# Shaping an antibody interface on a BrnT family toxin

An arginine at the start of a helix marked the site on the target, a bacterial BrnT family toxin, where loops from both chains of an antibody Fv converged. The structures and binding effects described here, however plausible, were computed rather than measured.

Target sequence: MAIGFEWDERKRASNERKHGVDLLRAARIFEGEVLEAPDRRRDYGEPRFIAIGLVGDDCFVLVWTPRNGRRRLISAWKGGRDERQIHQDRVSGRNPRDG

Starting design: VH: QVQLVQSGAEVKKPGSSVKVSCKASGGTLDRSGVSWVRQAPGQGLEWMGWIYSLIDYINYAQKFQGRVIITADESSNTAYMELNSLKSEDTAVYYCAKADYNEDSTSDSDDGNPLSIWGQGTMVTVSS VL: DIVLTQTPLSLPVSLGDQASISCRSSQSLLDSKGNTYLHWYLQKPGQSPKLLIYKASNRFSGVPDRFSGSGSGTDFTLKISRVEAEDLGVYFCSQTFQVPDPTFGAGTKLELK

Predicted structure:
Amino acid sequence: MAIGFEWDERKRASNERKHGVDLLRAARIFEGEVLEAPDRRRDYGEPRFIAIGLVGDDCFVLVWTPRNGRRRLISAWKGGRDERQIHQDRVSGRNPRDG
Amino acid sequence: QVQLVQSGAEVKKPGSSVKVSCKASGGTLDRSGVSWVRQAPGQGLEWMGWIYSLIDYINYAQKFQGRVIITADESSNTAYMELNSLKSEDTAVYYCAKADYNEDSTSDSDDGNPLSIWGQGTMVTVSS
Amino acid sequence: DIVLTQTPLSLPVSLGDQASISCRSSQSLLDSKGNTYLHWYLQKPGQSPKLLIYKASNRFSGVPDRFSGSGSGTDFTLKISRVEAEDLGVYFCSQTFQVPDPTFGAGTKLELK
């Protein structure tokens, strides 16, 4: 099942200026394996989700919300070593580090 | 700049539990993990565990596995550390700490950053 | 785990002295991109640790020029060119090569003679 994307072009431009990341490039994480969790940072009045995935050699963190059967893209930034490790652990089926 | 403020000192009996809070202000907890580090009197620093609250990813040091519970409440911008089955050797100052992260930065070159933002510490004394 | 060994454990000085503190790692802290994940902290009594030097040689914001760090791989040095009263306390090295769990040296107490 192919789920489409939607976005606000002004937010896309703002995200690239602020974080150096194109929302549409970051959305390509959904072409591969994605770690996803609910966004519980605050009560947004709508469900929001955080996705972590890879596009080539880049790791992206992407915030989105469901809208009319599509993923509405909100923000994205590059992940570092922590996000890559979390993604690798989860998609490989490894438990969190034992210490 | 993010600041971390911890709950006050506690005196506990052996076998009980303690829950220490760590509230962020001037920023959020969401772009880097929060570590918990303790220091027994006159001793060095000992990492206990870490939470990456954006996705509730948690890692515990093996020494504390099964006794420590680390959580975060995103709505109150607060992380918590609970240590159960307290013993006298758990008497220590407990710190929360995090790496600095600038949400407005477009640079991704500063990976592996050290803990630069520390709470003031919470003294937990375990005595009969 | 990566073990950090600090020497000396106690360093008596007079104000105005140079001071040198060593940290040795059980394995290399250098990655394939040339980054070195060793850091230095100062902790004064009753205070939380304060970051001084990150990634071997970079001074953290607000840290005076008299502090310098050097080293690569497994051997690292923190130097203080002219010790001042505010520099007294315990110095720790720490590594972040191992993700997510840093380790710490045992500390070096810089104290007046």
């Amino acid at each position: 099942m192919a789920i489409g994307f939607e976005w606000d072009e002004r937010k896309r431009a703002s995200n690239e200026r602020k974080h150096g990341v194109d929302l549409l490039r970051a959305a390509r994480i959904f072409e591969g394996e994605v770690l996803e969790a609910p966004d519980r940072r605050r009560d947004y009045g709508e469900p929001r989700f955080i996705a972590i995935g890879l596009v080539g050699d880049d790791c992206f963190v992407l915030v989105w919300t469901p809208r009319n059967g599509r993923r509405r893209l909100i923000s994205a930034w590059k992940g570092g070593r922590d996000e890559r490790q979390i993604h690798q652990d989860r998609v490989s089926g490894r438990n969190p580090r034992d210490g | 700049q993010v600041q971390l403020v911890q709950s006050g000192a506690e005196v506990k009996k052996p076998g009980s539990s303690v829950k220490v809070s760590c509230k962020a202000s001037g920023g959020t907890l969401d772009r880097s993990g929060v570590s918990w580090v303790r220091q027994a009197p006159g001793q060095g620093l000992e990492w206990m565990g870490w939470i990456y609250s954006l996705i509730d990813y948690i890692n515990y040091a093996q020494k504390f596995q099964g006794r420590v519970i680390i959580t975060a409440d995103e709505s109150s911008n607060t992380a918590y550390m609970e240590l159960n089955s307290l013993k006298s050797e758990d008497t220590a100052v407990y710190y929360c700490a995090k790496a600095d992260y600038n949400e407005d930065s477009t640079s991704d070159s500063d990976d592996g950053n050290p803990l630069s933002i520390w709470g003031q510490g919470t003294m937990v004394t375990v005595s009969s | 785990d990566i073990v950090l060994t600090q020497t000396p454990l106690s360093l008596p000085v007079s104000l105005g002295d140079q001071a040198s503190i060593s940290c040795r790692s059980s394995q290399s802290l250098l990655d394939s991109k040339g980054n070195t994940y060793l850091h230095w902290y100062l902790q004064k009594p009753g205070q939380s640790p304060k970051l001084l030097i990150y990634k071997a040689s970079n001074r953290f914001s607000g840290v005076p020029d008299r502090f310098s760090g050097s080293g690569s791989g497994t051997d690292f040095t923190l130097k203080i060119s002219r010790v001042e009263a505010e520099d007294l306390g315990v110095y720790f090295c720490s590594q972040t090569f191992q993700v997510p769990d840093p380790t710490f040296g045992a500390g070096t107490k810089l104290e007046l003679k």

Numbering runs sequentially along each chain and follows no antibody scheme. Binder residues carry the label VH or VL, and unlabelled residues belong to the toxin.

## The VH loops around R41, E83 and I86

The first variant combined VH R31→P, VH Y52→V and VH G112→P. The arginine had rested against W77, the tyrosine had hydrogen-bonded to E83 while lying against I86, and the glycine had grazed R81. In this variant, predicted binding was weaker than in the starting design. No reliable pose emerged, although valine plainly could not supply the tyrosine's hydrogen bond.

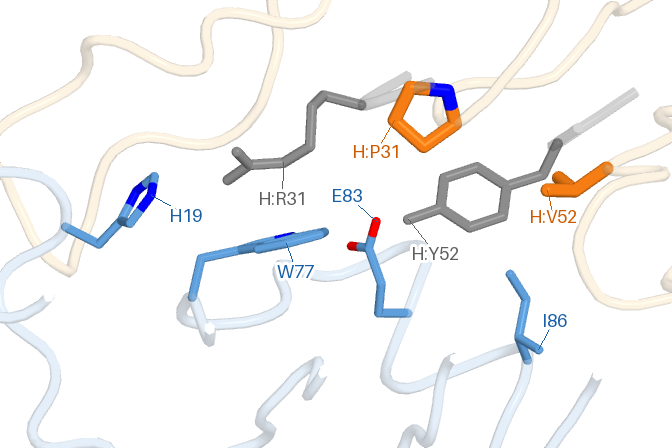
VH Y52→V and VH R31→P are shown near H19, W77, E83 and I86, with old side chains gray, new ones orange and target residues blue. Only one of the repeated predictions is pictured each time, with dashes for its possible hydrogen bonds; some don't hold up in repeat predictions, and the text doesn't count them.

VH D30→Q replaced a salt-bridge partner of R41, while VH S105→Y altered a residue with no lasting contact. The prediction was reduced binding. The binder's placement was uncertain, but losing a negative charge beside R41 may have contributed.

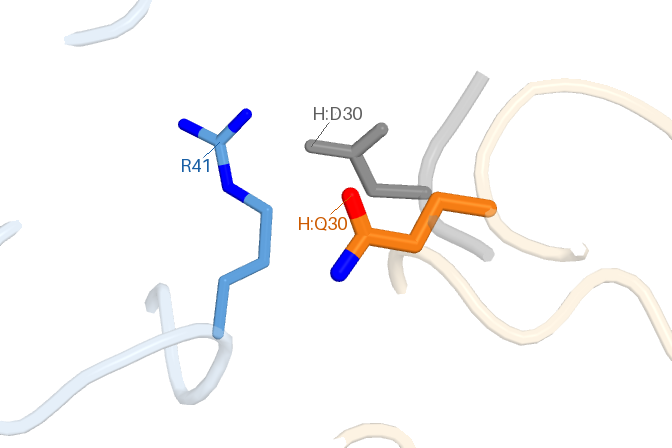
VH D30→Q is shown beside target R41.

VH Y52→Q changed the ring facing E83 and I86, together with VH I58→M and VL D101→W, whose original residues had only brushed P96 and G99, respectively. For the complex, this was a predicted affinity-reducing change. New contacts could not be assigned; glutamine can form hydrogen bonds but perhaps lacked the ring's broad packing surface.

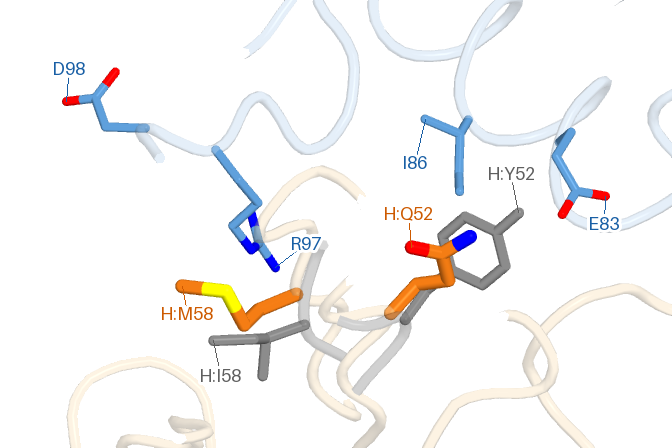
VH Y52→Q and VH I58→M are shown with target E83, I86, R97 and D98.

VH I55→L reshaped a side chain nestled among A37, I50 and I86. Its companion, VH D111→I, removed an aspartate that had touched G80 and hydrogen-bonded to the R81 backbone. With both applied, binding was expected to go down. The model settled on no clear arrangement, and either altered branching or the missing polar group could have been responsible.

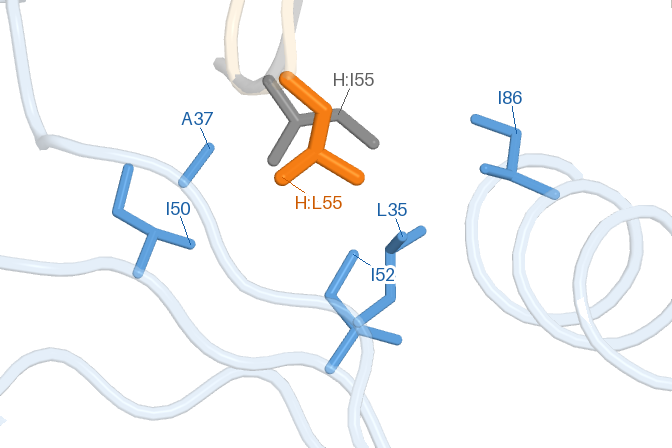
VH I55→L is shown among target L35, A37, I50, I52 and I86.

VH D56→R reversed a charge at the edge of R40, and VH Y57→F removed the hydroxyl from a residue that had met I86 and P96 and hydrogen-bonded to D89. In this variant, modelled binding was weaker than in the starting design. The pose was unresolved, leaving repulsion from R40 and loss of the D89 bond as possible causes.

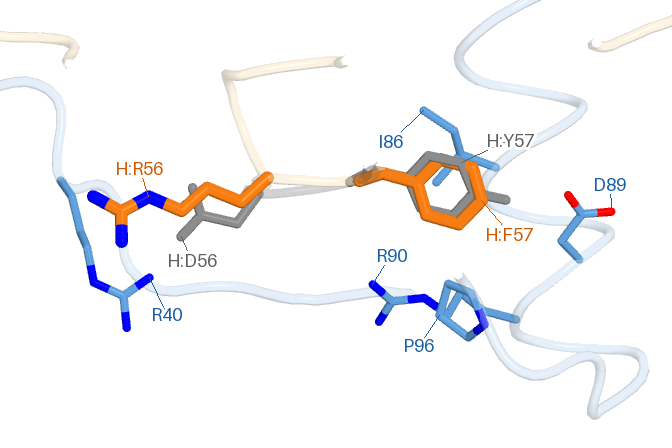
VH Y57→F and VH D56→R are shown with target R40, I86, D89 and P96.

## CDR-H3 and the stretch from K78 to D82

VH Y101→W, VH T106→V and VH G112→K all fell in CDR-H3. The tyrosine had made no stable contact, the threonine had leaned on H19, and the glycine had skimmed R81. The calculation indicated reduced binding, so the starting design remained the best so far. Without a dependable pose, an unfavorable lysine charge near R81 was only a conjecture.

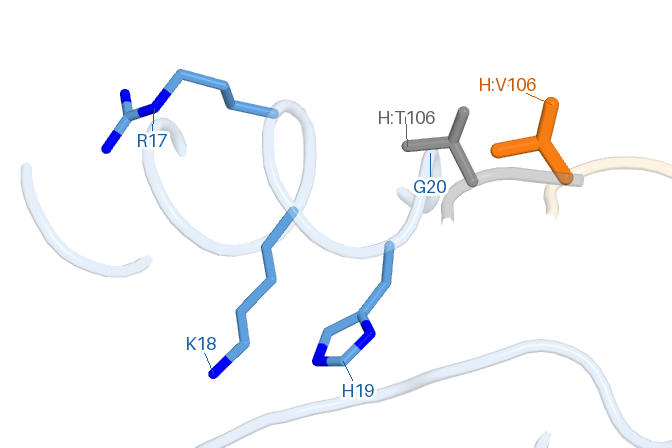
VH T106→V is shown in superposed models near target R17, K18, H19 and G20.

VH G33→P in CDR-H1 and VH S109→P in CDR-H3 replaced residues that had not consistently reached the toxin. For the complex, the pair was a predicted affinity-enhancing change, and it was carried forward. VH P33 met D82, and VH P109 lay along K78, G79 and G80. Elsewhere, VH D110 gained a salt bridge to R84, while VH L54 left W77. Proline restricts the backbone, so the pair may have steadied the loops as well as adding packing.

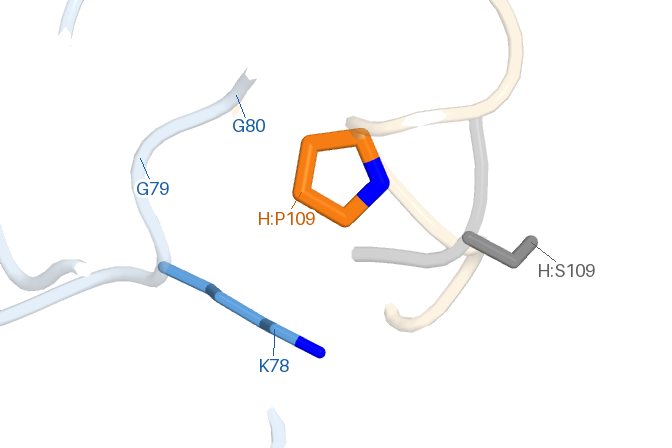
VH S109→P is shown in superposed models against target K78, G79 and G80.

## The flanking arginines and the hydrophobic patch

VH D30→N neutralized the aspartate lying against R41, and VL F97→V shrank a residue whose backbone had hydrogen-bonded to R81. With these applied, binding was expected to fall sharply below that of the best design so far. No trustworthy pose was obtained. As with the earlier glutamine, lost charge at VH 30 was a plausible cause, though neither substitution was tested alone.

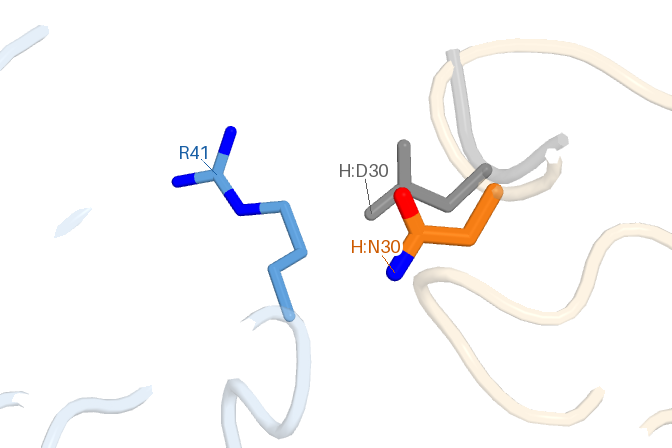
VH D30→N is shown next to target R41.

VH Y52→I and VL Y37→L exchanged tyrosines for aliphatic residues, the former at E83 and I86, the latter against R81. In this variant, predicted binding was far weaker than in the best design so far. Its geometry remained uncertain, but every variant lacking VH Y52 had fared worse, consistent with a preference for its ring and hydroxyl.

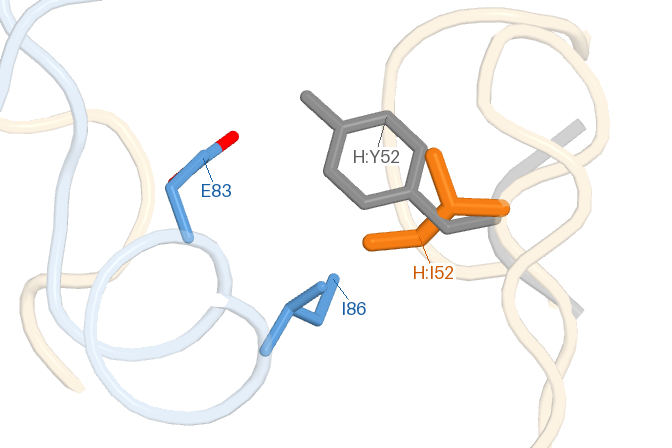
VH Y52→I is shown in superposed models with target E83 and I86.

VH Y57→W enlarged the residue that had touched I86 and bonded to D89, while VH P109→I replaced the proline along K78 to G80. The prediction was greatly reduced binding. Contacts could not be established, but tryptophan, like phenylalanine before it, lacked the tyrosine hydroxyl, and CDR-H3 may also have loosened.

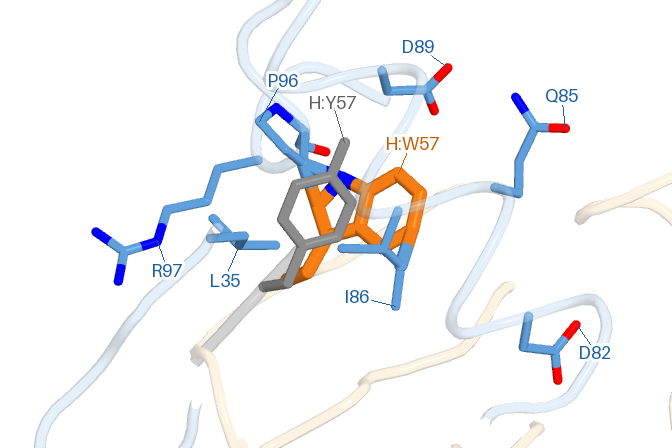
VH Y57→W is shown with target residues including L35, I86, D89 and P96.

VH I55→D alone altered the side chain surrounded by A37, I50, I52 and I86. For the complex, this was computed to be an affinity-reducing change. No firm pose resulted, probably because burying a carboxylate among nonpolar groups strips away its water without offering a partner.

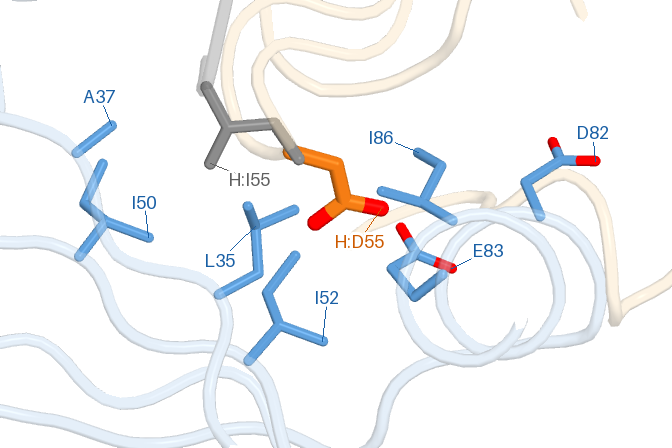
VH I55→D is shown in superposed models with target residues including A37, I50, I52 and I86.

## The CDR3 loops and CDR-H2 along the R81 helix

VH P114→I changed a CDR-H3 residue with no persistent target contact. With it applied, binding was expected to go up greatly, and the substitution was kept. The isoleucine made no stable contact either, while a hydrogen bond from VH Y101 to the K78 backbone and the VH D110 bridge to R84 both disappeared. The contacts did not explain the gain, which may have reflected loop conformation.

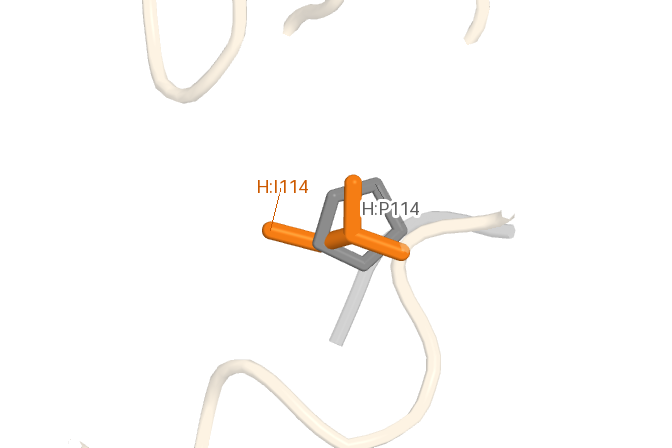
VH P114→I is shown with no target residue near enough to draw.

VH I58→P altered a residue on the fringe of P96 and R97, and VL T96→D one whose backbone had bonded to R81. In this variant, predicted binding was stronger than in the best design so far, and both were retained. VL D96 kept the backbone bond and added a salt bridge to R81, whereas VH P58 only grazed P96. VH D30 regained its bridge to R41, and the VH D110 backbone gained a bond to R81. Charge pairing was a likely contributor, although the proline's share could not be separated.

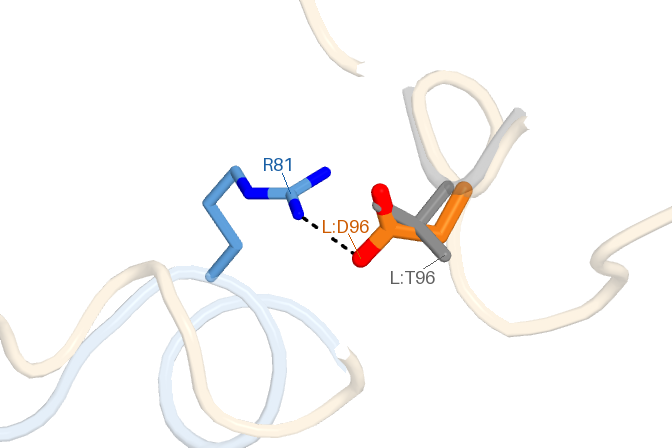
VL T96→D is shown beside target R81.

VH D110→Q and VL Y37→H both changed residues lying against R81, to which the aspartate had also hydrogen-bonded. The calculation indicated much reduced binding, and neither was kept. VL H37 stayed against R81 and formed a hydrogen bond, but VH Q110 lost steady contact. VH D111 gained a bridge to R81, and the VH G112 backbone replaced VH N113 in bonding to D82. Such new contacts apparently did not compensate for disturbing the existing network.

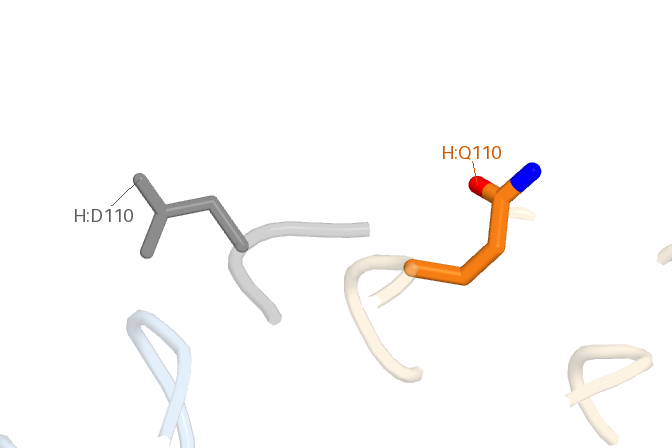
VH D110→Q is shown in superposed models, with no target residue within drawing range.

VH I55→V shortened the side chain among A37, I50, I52 and I86. It came with VH N113→S, at a hydrogen-bond partner of D82, and VL P100→T, at a position without regular contact. For the complex, this was a predicted affinity-enhancing change, and all three were adopted. VH V55 traded I86 for L35, VH S113 kept the D82 bond, and VL T100 reached Q85. VH Y57 also settled against D89, while VH P109 left G80. The patch seemed to tolerate a smaller β-branched residue, but no single substitution could be credited.

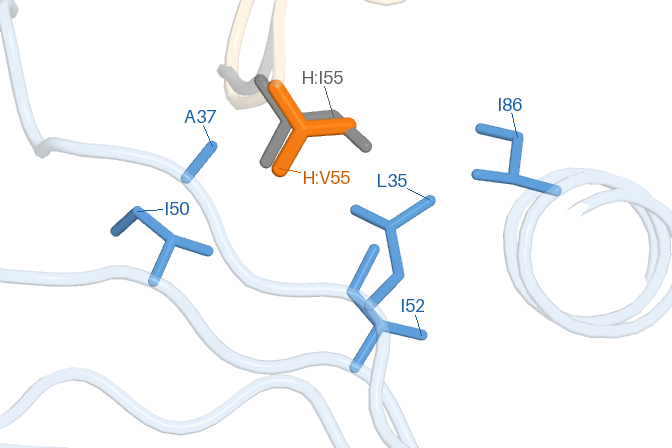
VH I55→V is shown among target L35, A37, I50, I52 and I86.

## The interface as a whole

That variant was the best overall, with predicted binding far better than at the start. It carried G33→P, I55→V, I58→P, S109→P, N113→S and P114→I in VH, and T96→D and P100→T in VL.

Final design: VH: QVQLVQSGAEVKKPGSSVKVSCKASGGTLDRSPVSWVRQAPGQGLEWMGWIYSLVDYPNYAQKFQGRVIITADESSNTAYMELNSLKSEDTAVYYCAKADYNEDSTSDPDDGSILSIWGQGTMVTVSS VL: DIVLTQTPLSLPVSLGDQASISCRSSQSLLDSKGNTYLHWYLQKPGQSPKLLIYKASNRFSGVPDRFSGSGSGTDFTLKISRVEAEDLGVYFCSQDFQVTDPTFGAGTKLELK

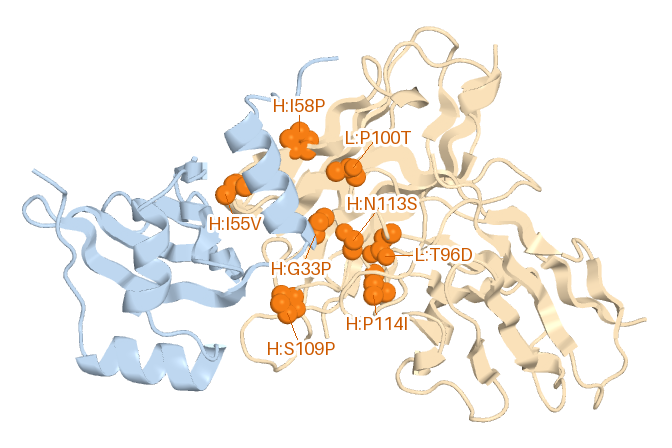
The final complex is shown with the target pale blue, the binder pale orange and side chains differing from the start as orange spheres.

The predictions favored enclosing R81 with aspartates at VL 96 and VH 110, tyrosine at VL 37 and the backbone of VL F97, while pairing R41 with aspartate at VH 30. They favored tyrosines at VH 52 and VH 57, covering I86 and bonding to E83 and D89, and valine or isoleucine at VH 55 against A37, I50 and I52. Prolines at VH 33 and VH 109 helped as a pair, and isoleucine at VH 114 helped without steady contact. Since most substitutions came in groups, only the preferences at VH 55 and VH 114 were probed in isolation. Within that limit, the predictions argued against placing an acid in the hydrophobic patch, neutralizing the aspartates facing the toxin's arginines, or replacing the contacting tyrosines.